Scientist: A lone tyrosine supplies the only aromatic ring in this site on the transposase IS200-like domain-containing protein. The binder is an antibody Fv, with its heavy chain (HC) and light chain (LC) each numbered sequentially.

The target sequence is: MTRPLRIEYPDAFYHVMTRGNARLPIFEDDSDREGFLALLGTVSDRFNFVFHSFILMGNHYHLLLETPDANLSAGMRHINGVYTQSFNRRHGRSGHVFQGRYKAILVDAEL

The starting design is: VH: QITLKESGPTLVKPTQTLTLTCTFSGFSSSDVRIIVSWIRQPPGKALEWLASILWSDFKNYNPSLKSRLTVTKDTSKNQVVLTMTNMDPVDTATYYCARLYAQGFDYWGQGTLVTVSS VL: DIQMTQSPSSLSTSVGDRVTITCRASQDIDDSLAWYQQKPGKAPKLLIYDADNLASGVASRFSGSGSGTDFTFTISSLQPEDVATYFCQQTRRMPFTFGQGTKLEIK

Predicted starting complex, target first:
């Protein structure tokens, strides 16, 4: 099975998806979604990500973003790590929220 | 039957400009899953990545050589062209064209040895 | 830039032996590492991508492991046709970088 490319380089454009562990919800209420969106704002400031769109489903999310500083993995580690800590704290849980690492596909910036 | 083949001069004098053409078949340089790249290997030494050109025509170069390198493509001809200016004897190497697919360079040309000598 | 340091630089062993080669990245590359085999006068051949995935048509005696900065390439039972130089290469970020290589010989 061929995998999409996920190479880091300046100004790369990605479609990113991350799914919850064991098909469990990663967003249980609107407060979880609001916290995730606030986290995207922090990542935009800290990692220079440009978020073009997002879809927050119950058990996964999709992002369309670009990385001027070629640092996709660093920014995504921050998103998923911080969100995991916040989610677990809010809901009295421990362990992994996400099933493995994020999935990313390089996409054409003109689309 | 994916193939890549490097063509161009095998002997270049110091200060001259090297132009190499990669002609390939069995895939498209417009495919978002594929990056066509130039990689060289001096005799007995490690491989050194030179340049890549993406489906979007975005180009990226080895920073240590960036001022000397230009890569272009012609998707309709299935060609990628490398130009390297101000050649020096230390640039003597086998030059490869390769495709990056599924996070690995899975197909390589046979390579062309370019000797830089007076 | 991400530097790749490979060890050992050469290795001489017997047919049937287990061969282990290591590769260290100067920074975290997750699993974005490929292994290549190169025989004299030929282009490299991809053996393993993403640290532990066997490329199409590659014999099952070849394997890879590791994540982060430390990676291992293994030949479970060395065959005569495995005499070659082996390279690691990170695929995390441009500029792409290669290890210096390990020359594998049979005693």
């Amino acid at each position: 099975m061929t995998r999409p490319l996920r190479i880091e380089y300046p100004d790369a454009f990605y479609h990113v998806m991350t799914r919850g562990n064991a098909r469990l919800p990663i967003f249980e209420d609107d407060s979880d979604r609001e916290g995730f969106l606030a986290l995207l704002g922090t990542v935009s400031d800290r990692f220079n990500f440009v978020f073009h769109s997002f879809i927050l489903m119950g058990n996964h999310y999709h992002l369309l973003l670009e990385t001027p500083d070629a640092n996709l993995s660093a920014g995504m580690r921050h998103i998923n790590g911080v969100y995991t800590q916040s989610f677990n704290r809010r809901h009295g849980r421990s362990g992994h929220v996400f099933q493995g690492r994020y999935k990313a596909i390089l996409v054409d910036a003109e689309l | 039957q994916i193939t890549l083949k490097e063509s161009g001069p095998t002997l270049v004098k110091p200060t001259q400009t090297l132009t190499l053409t990669c002609t390939f078949s069995g895939f498209s340089s417009s495919d978002v899953r594929i990056i066509v790249s130039w990689i060289r290997q001096p005799p007995g030494k490690a491989l050194e990545w030179l340049a890549s050109i993406l489906w979007s025509d975005f180009k990226n170069y080895n920073p240590s050589l960036k001022s000397r390198l230009t890569v272009t493509k012609d998707t309709s001809k299935n060609q990628v062209v490398l130009t390297m200016t101000n050649m020096d004897p230390v640039d003597t190497a086998t030059y490869y064209c390769a495709r990056l697919y599924a996070q690995g360079f899975d197909y390589w040309g046979q390579g062309t040895l370019v000797t830089v000598s007076s | 830039d991400i530097q790749m340091t490979q060890s050992p630089s050469s290795l001489s062993t017997s047919v049937g032996d287990r061969v282990t080669i290591t590769c260290r990245a100067s920074q975290d590359i997750d699993d974005s590492l490929a292994w290549y085999q190169q025989k004299p006068g030929k282009a490299p051949k991809l053996l393993i991508y993403d640290a532990d995935n066997l490329a199409s048509g590659v014999a099952s005696r070849f394997s890879g492991s590791g994540s982060g900065t430390d990676f291992t390439f293994t030949i479970s039972s060395l065959q005569p046709e495995d005499v070659a130089t082996y390279f690691c290469q990170q695929t995390r970020r441009m500029p792409f970088t290669f290890g210096q290589g390990t020359k594998l010989e049979i005693k």

Colleague: Every structure and every effect on binding we discuss is computed, not measured. Each mutant is compared with the parent sequence, meaning the best design so far.

Scientist: Does LC R93I, in CDR-L3, strengthen or weaken the complex?

Colleague: It is predicted to do neither, so the parent sequence stays. A positive side chain becomes a branched hydrophobic one, but neither version docks convincingly, leaving no contacts to compare.

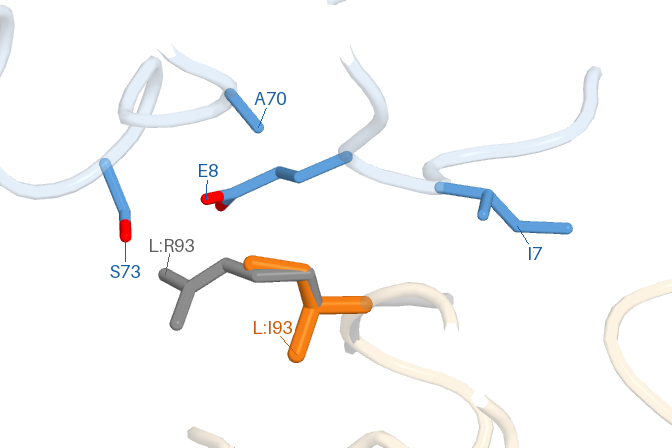
LC R93I is shown with the old side chain in gray, the new one in orange, and target I7, E8, A70 and S73 in blue. These views use one predicted model apiece and draw its polar contacts as dashes; only those that persist from model to model count as bonds in the text.

Scientist: Explain whether the neighbouring LC R92K mutant gains or loses affinity.

Colleague: It gains a great deal of predicted affinity and becomes the parent sequence. With arginine the binder has no reliable placement. With lysine, this position forms a backbone-to-backbone hydrogen bond with target E8 and another hydrogen bond to target S73. The charge is unchanged, so the slimmer lysine tip probably fits where arginine's broad one does not.

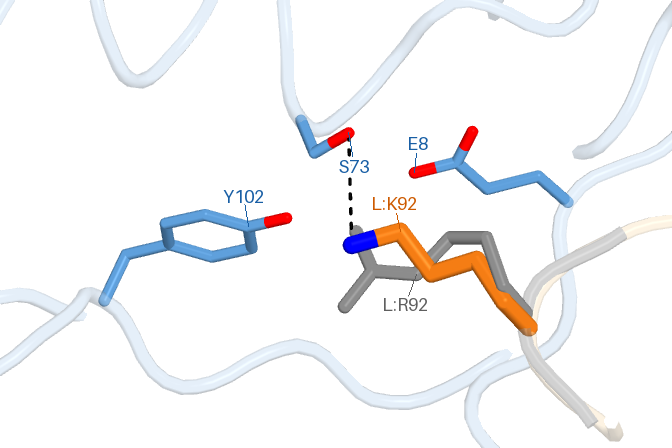
LC R92K is shown with target E8, S73 and Y102.

Scientist: Do HC Y101F and HC Q103V together, in CDR-H3, make a better or a worse binder?

Colleague: A worse one in the predictions, and neither is kept. HC Y101 hydrogen-bonds to the backbone of target M1, whereas phenylalanine, lacking the hydroxyl, rests against target T2. HC Q103 lies against target R6 and hydrogen-bonds to its backbone, whereas valine finds no lasting contact. LC D50 also loses its salt bridge to target R6, although LC K92 gains packing against target E8. The lost polar bonds may explain the decline, but neither change can be blamed individually.

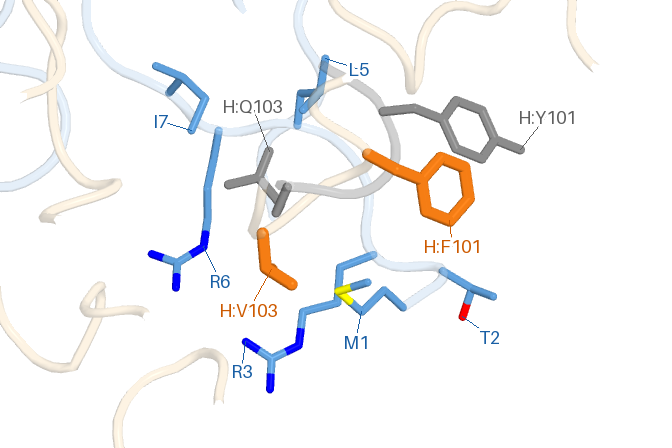
HC Y101F and HC Q103V are shown with target residues including M1, T2 and R6.

Scientist: Does HC I34V, in CDR-H1, reduce binding?

Colleague: No, predicted binding holds, and the parent sequence stays. Both side chains only graze target L5, so one carbon fewer seems to matter little. Elsewhere, LC K92 gains packing against target E8, while LC D30 loses it against target R101.

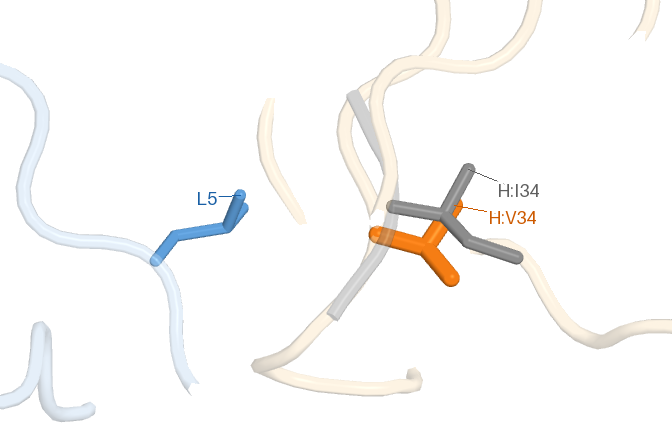
HC I34V is shown with target L5.

Scientist: Could LC M94Y, in CDR-L3, give a tighter hold?

Colleague: No, the modelled hold is looser, so methionine stays. It nestles against target I7 and Y9 while its backbone hydrogen-bonds to that of target E8. With tyrosine, no dependable docking emerges. A rigid ring may be harder to accommodate here than a flexible chain.

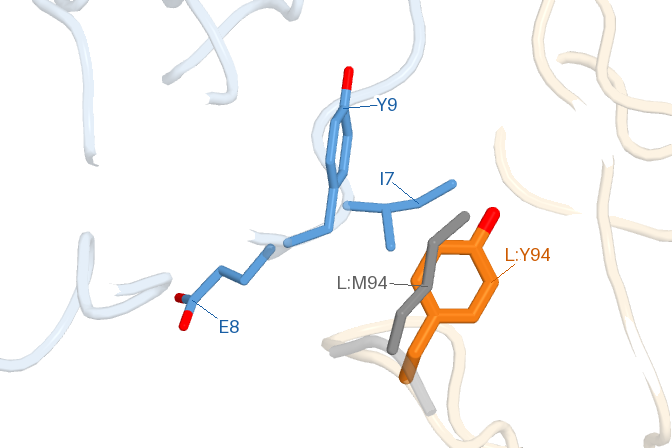
LC M94Y is shown with target I7, E8 and Y9.

Scientist: Does LC D50R, in CDR-L2, strengthen or weaken the complex?

Colleague: It weakens the predicted complex and is dropped. Aspartate forms salt bridges with target R3 and R6. Arginine still leans on target R3, but puts positive charge beside positive charge, presumably turning attraction into repulsion.

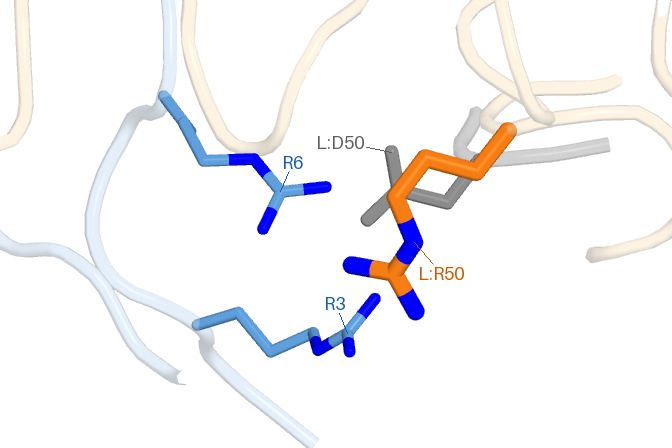
LC D50R is shown with target R3 and R6.

Scientist: Explain whether HC F58R, in CDR-H2, gains or loses affinity.

Colleague: The computed gain is large, and this mutant becomes the parent sequence. Phenylalanine scarcely reaches target D11, whereas arginine forms a salt bridge with it and lies against target Y9. A long, positive side chain plausibly suits this pairing of an acid and a ring. LC S32 also gains a hydrogen bond to target R6, and LC K92 gains packing against target E8.

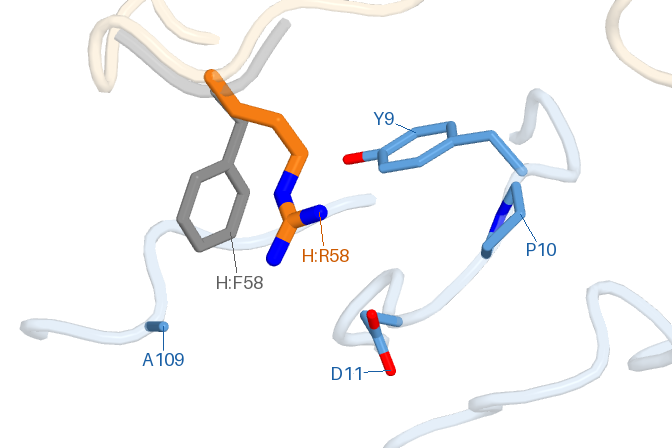
HC F58R is shown with target Y9, P10, D11 and A109.

Scientist: Is the binder better or worse with HC V32A, in CDR-H1?

Colleague: It is predicted to be worse, so the parent sequence stays. Valine brushes target L5, L106, V107 and D108, while the smaller alanine keeps only the light touch on L5. HC R58 also loses its salt bridge to target D11. These losses may matter because no new contact replaces them.

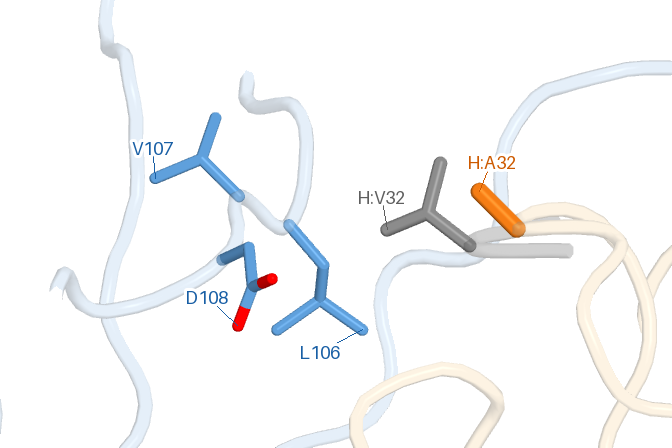
HC V32A is shown with target L106, V107 and D108.

Scientist: Does combining HC R58N with LC D50S reduce binding?

Colleague: Yes, predicted binding falls sharply, and both are dropped. At HC 58, packing against target Y9 and the bridge to D11 give way to faint contact with Y9 and P10. At LC 50, serine loses the bridge to target R6 and merely skims R3. Target R6 also loses its salt bridge with LC D31 and its hydrogen bond with LC S32. Removing charged partners on both chains is a likely cause, though each change's share is unclear.

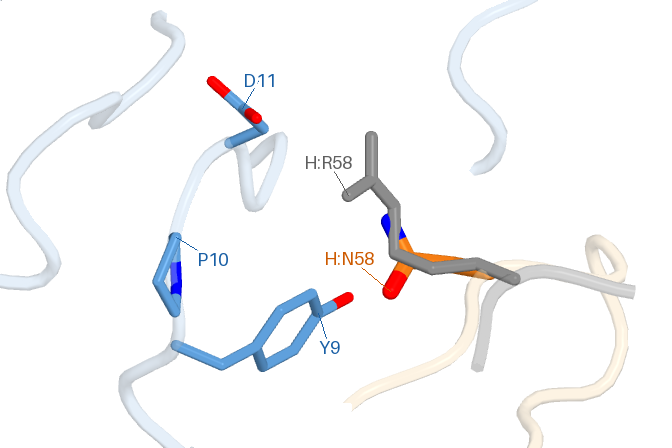
HC R58N is shown with target Y9, P10 and D11.

Scientist: Could HC V32A with HC I35L, both in CDR-H1, tighten the hold?

Colleague: Yes, a tighter hold is predicted, and both enter the parent sequence. Alanine trades valine's glancing contacts for packing against target M1, while leucine sits against target L5 as isoleucine does. HC W55 gains packing against target V107, HC S56 against target D108, and LC D30 bridges to target R77. In return, HC R58 loses its bridge to target D11, and packing is lost between HC L100 and target I7 and between LC D30 and target R101.

Since HC V32A alone does worse on the same parent sequence, leucine makes the difference, at least alongside alanine. Its different branching may let the interface resettle.

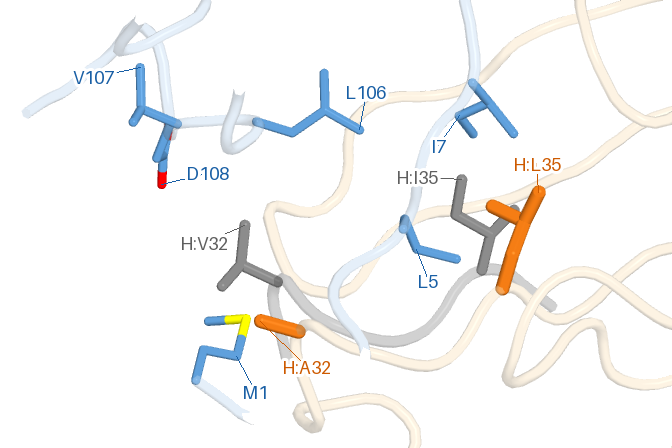
HC V32A and HC I35L are shown with target M1, L5, I7, L106, V107 and D108.

Scientist: Does HC N60L, in CDR-H2, strengthen or weaken the complex?

Colleague: Neither, by the predictions, so asparagine stays. Both residues rest against target Y9, suggesting that this contact accepts a polar or a hydrophobic partner of similar size. Added packing of HC L100 against target L5 and LC M94 against target P10 brings no clear benefit.

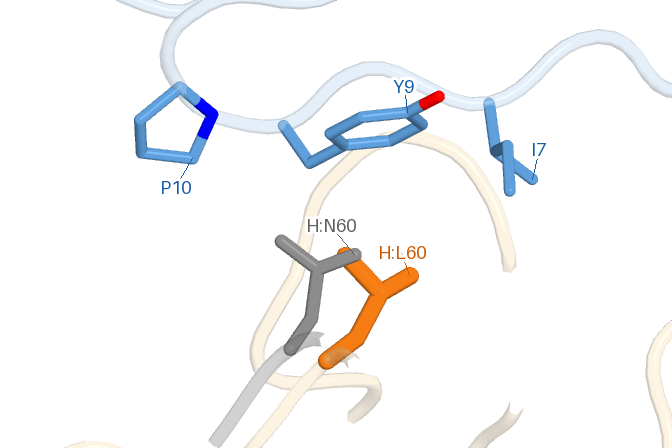
HC N60L is shown with target I7, Y9 and P10.

Scientist: Explain whether LC M94Y gains or loses affinity on the current parent sequence.

Colleague: It loses a great deal of predicted affinity and is dropped. Tyrosine keeps methionine's backbone bond to target E8 and its packing against Y9, and adds I7, so the local contacts do not explain the loss. Farther away, HC W55 gains contact with target D108, but HC Q103 loses its hydrogen bond to target R6, LC D30 its bridge to target R77, and LC R93 its packing against target A70. Fitting the ring may disturb the wider interface.

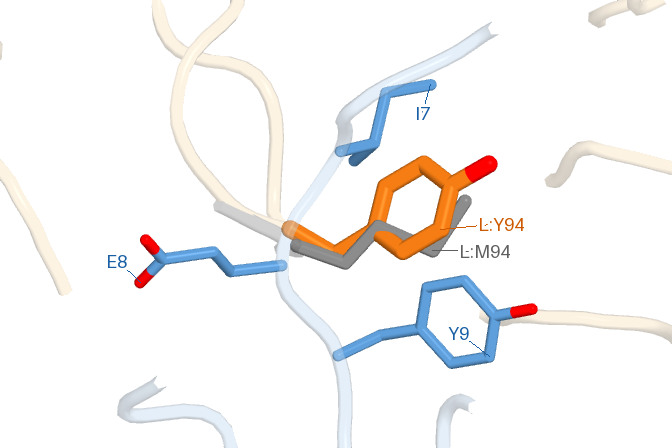
LC M94Y is shown with target I7, E8 and Y9.

Scientist: Does HC R33Y, in CDR-H1, make this a better or a worse binder?

Colleague: A worse one as modelled, so arginine stays. It lies against target M1, whereas tyrosine contacts target T2, R3 and P4. Meanwhile HC L35 loses its packing against target L5, and LC D30 its bridge to target R77. The ring's new contacts apparently fail to compensate.

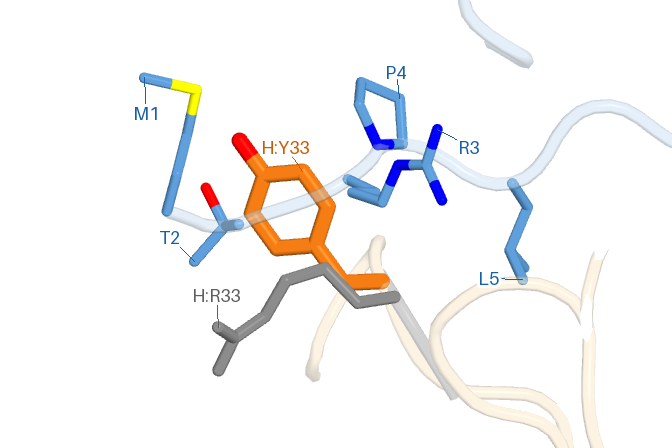
HC R33Y is shown with target M1, T2, R3, P4 and L5.

Scientist: Does LC D50Q reduce binding?

Colleague: No, binding is expected to hold, and the parent sequence stays. Glutamine gives up the salt bridge to target R6 and only brushes it. LC K92 also no longer sits near the like charge of target R101, which may offset the loss. That bridge therefore seems dispensable here.

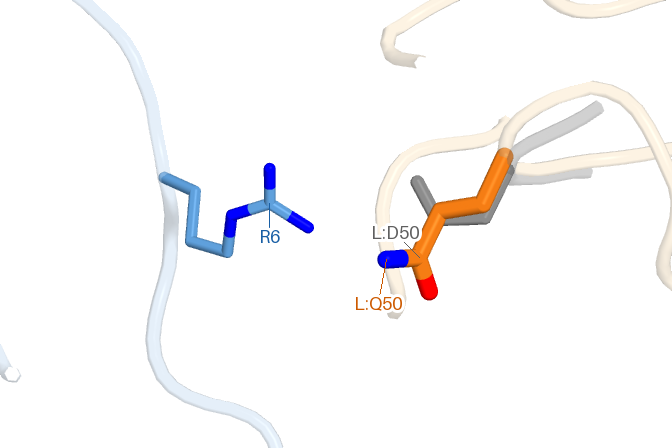
LC D50Q is shown with target R6.

Scientist: Could HC R33V give a tighter hold?

Colleague: No, the computed hold is looser, and the change is dropped. Valine settles against target L106 and V107 instead of M1. HC S56 gains a hydrogen bond to target D108 and contact with E110, and HC R58 bonds to the backbone of target D11. However, HC L35, L54 and W55 lose their packing against target L5, Y9 and L106, respectively. As with tyrosine, giving up target M1 and L5 seems costly.

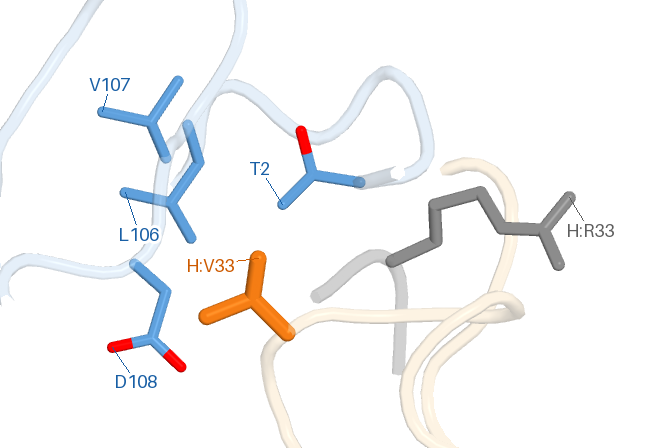
HC R33V is shown with target T2, L106, V107 and D108, with the old binder overlaid on the new pose.

Scientist: Which design comes out best overall?

Colleague: The one carrying LC R92K, HC F58R, HC V32A and HC I35L. It is predicted to bind far better than the start, with a confidently modelled interface.

Its sequence is: VH: QITLKESGPTLVKPTQTLTLTCTFSGFSSSDARILVSWIRQPPGKALEWLASILWSDRKNYNPSLKSRLTVTKDTSKNQVVLTMTNMDPVDTATYYCARLYAQGFDYWGQGTLVTVSS VL: DIQMTQSPSSLSTSVGDRVTITCRASQDIDDSLAWYQQKPGKAPKLLIYDADNLASGVASRFSGSGSGTDFTFTISSLQPEDVATYFCQQTKRMPFTFGQGTKLEIK

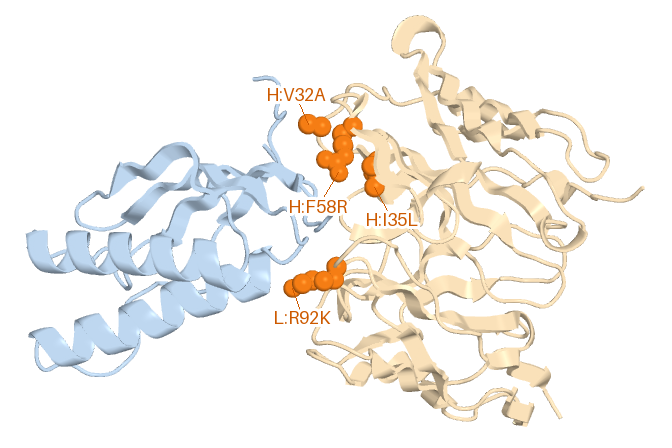
The whole final complex is shown with the target in pale blue, the binder in pale orange, and side chains that differ from the start as orange spheres.

Scientist: What does this target want from a binder?

Colleague: The predictions favor a close fit along its N-terminal loop. That means lysine at LC 92 and flexible methionine at LC 94, both bonding to the backbone of target E8, with HC Q103 bonding to that of target R6. They favor arginine at HC 58 against target Y9 and P10, arginine at HC 33 against target M1, and leucine at HC 35 against target L5, paired with alanine at HC 32. HC W55 covers target L106 and V107, while LC D28, D30, D31 and D50 face the positive charges of target R6, R77 and R101.

HC 34 and HC 60 tolerate the changes tried, and LC 50 accepts neutral glutamine. The predictions argue against arginine at LC 50 or LC 92, tyrosine at LC 94, tyrosine or valine at HC 33, HC V32A on its own, and stripping the polar groups from HC 101 and HC 103 together.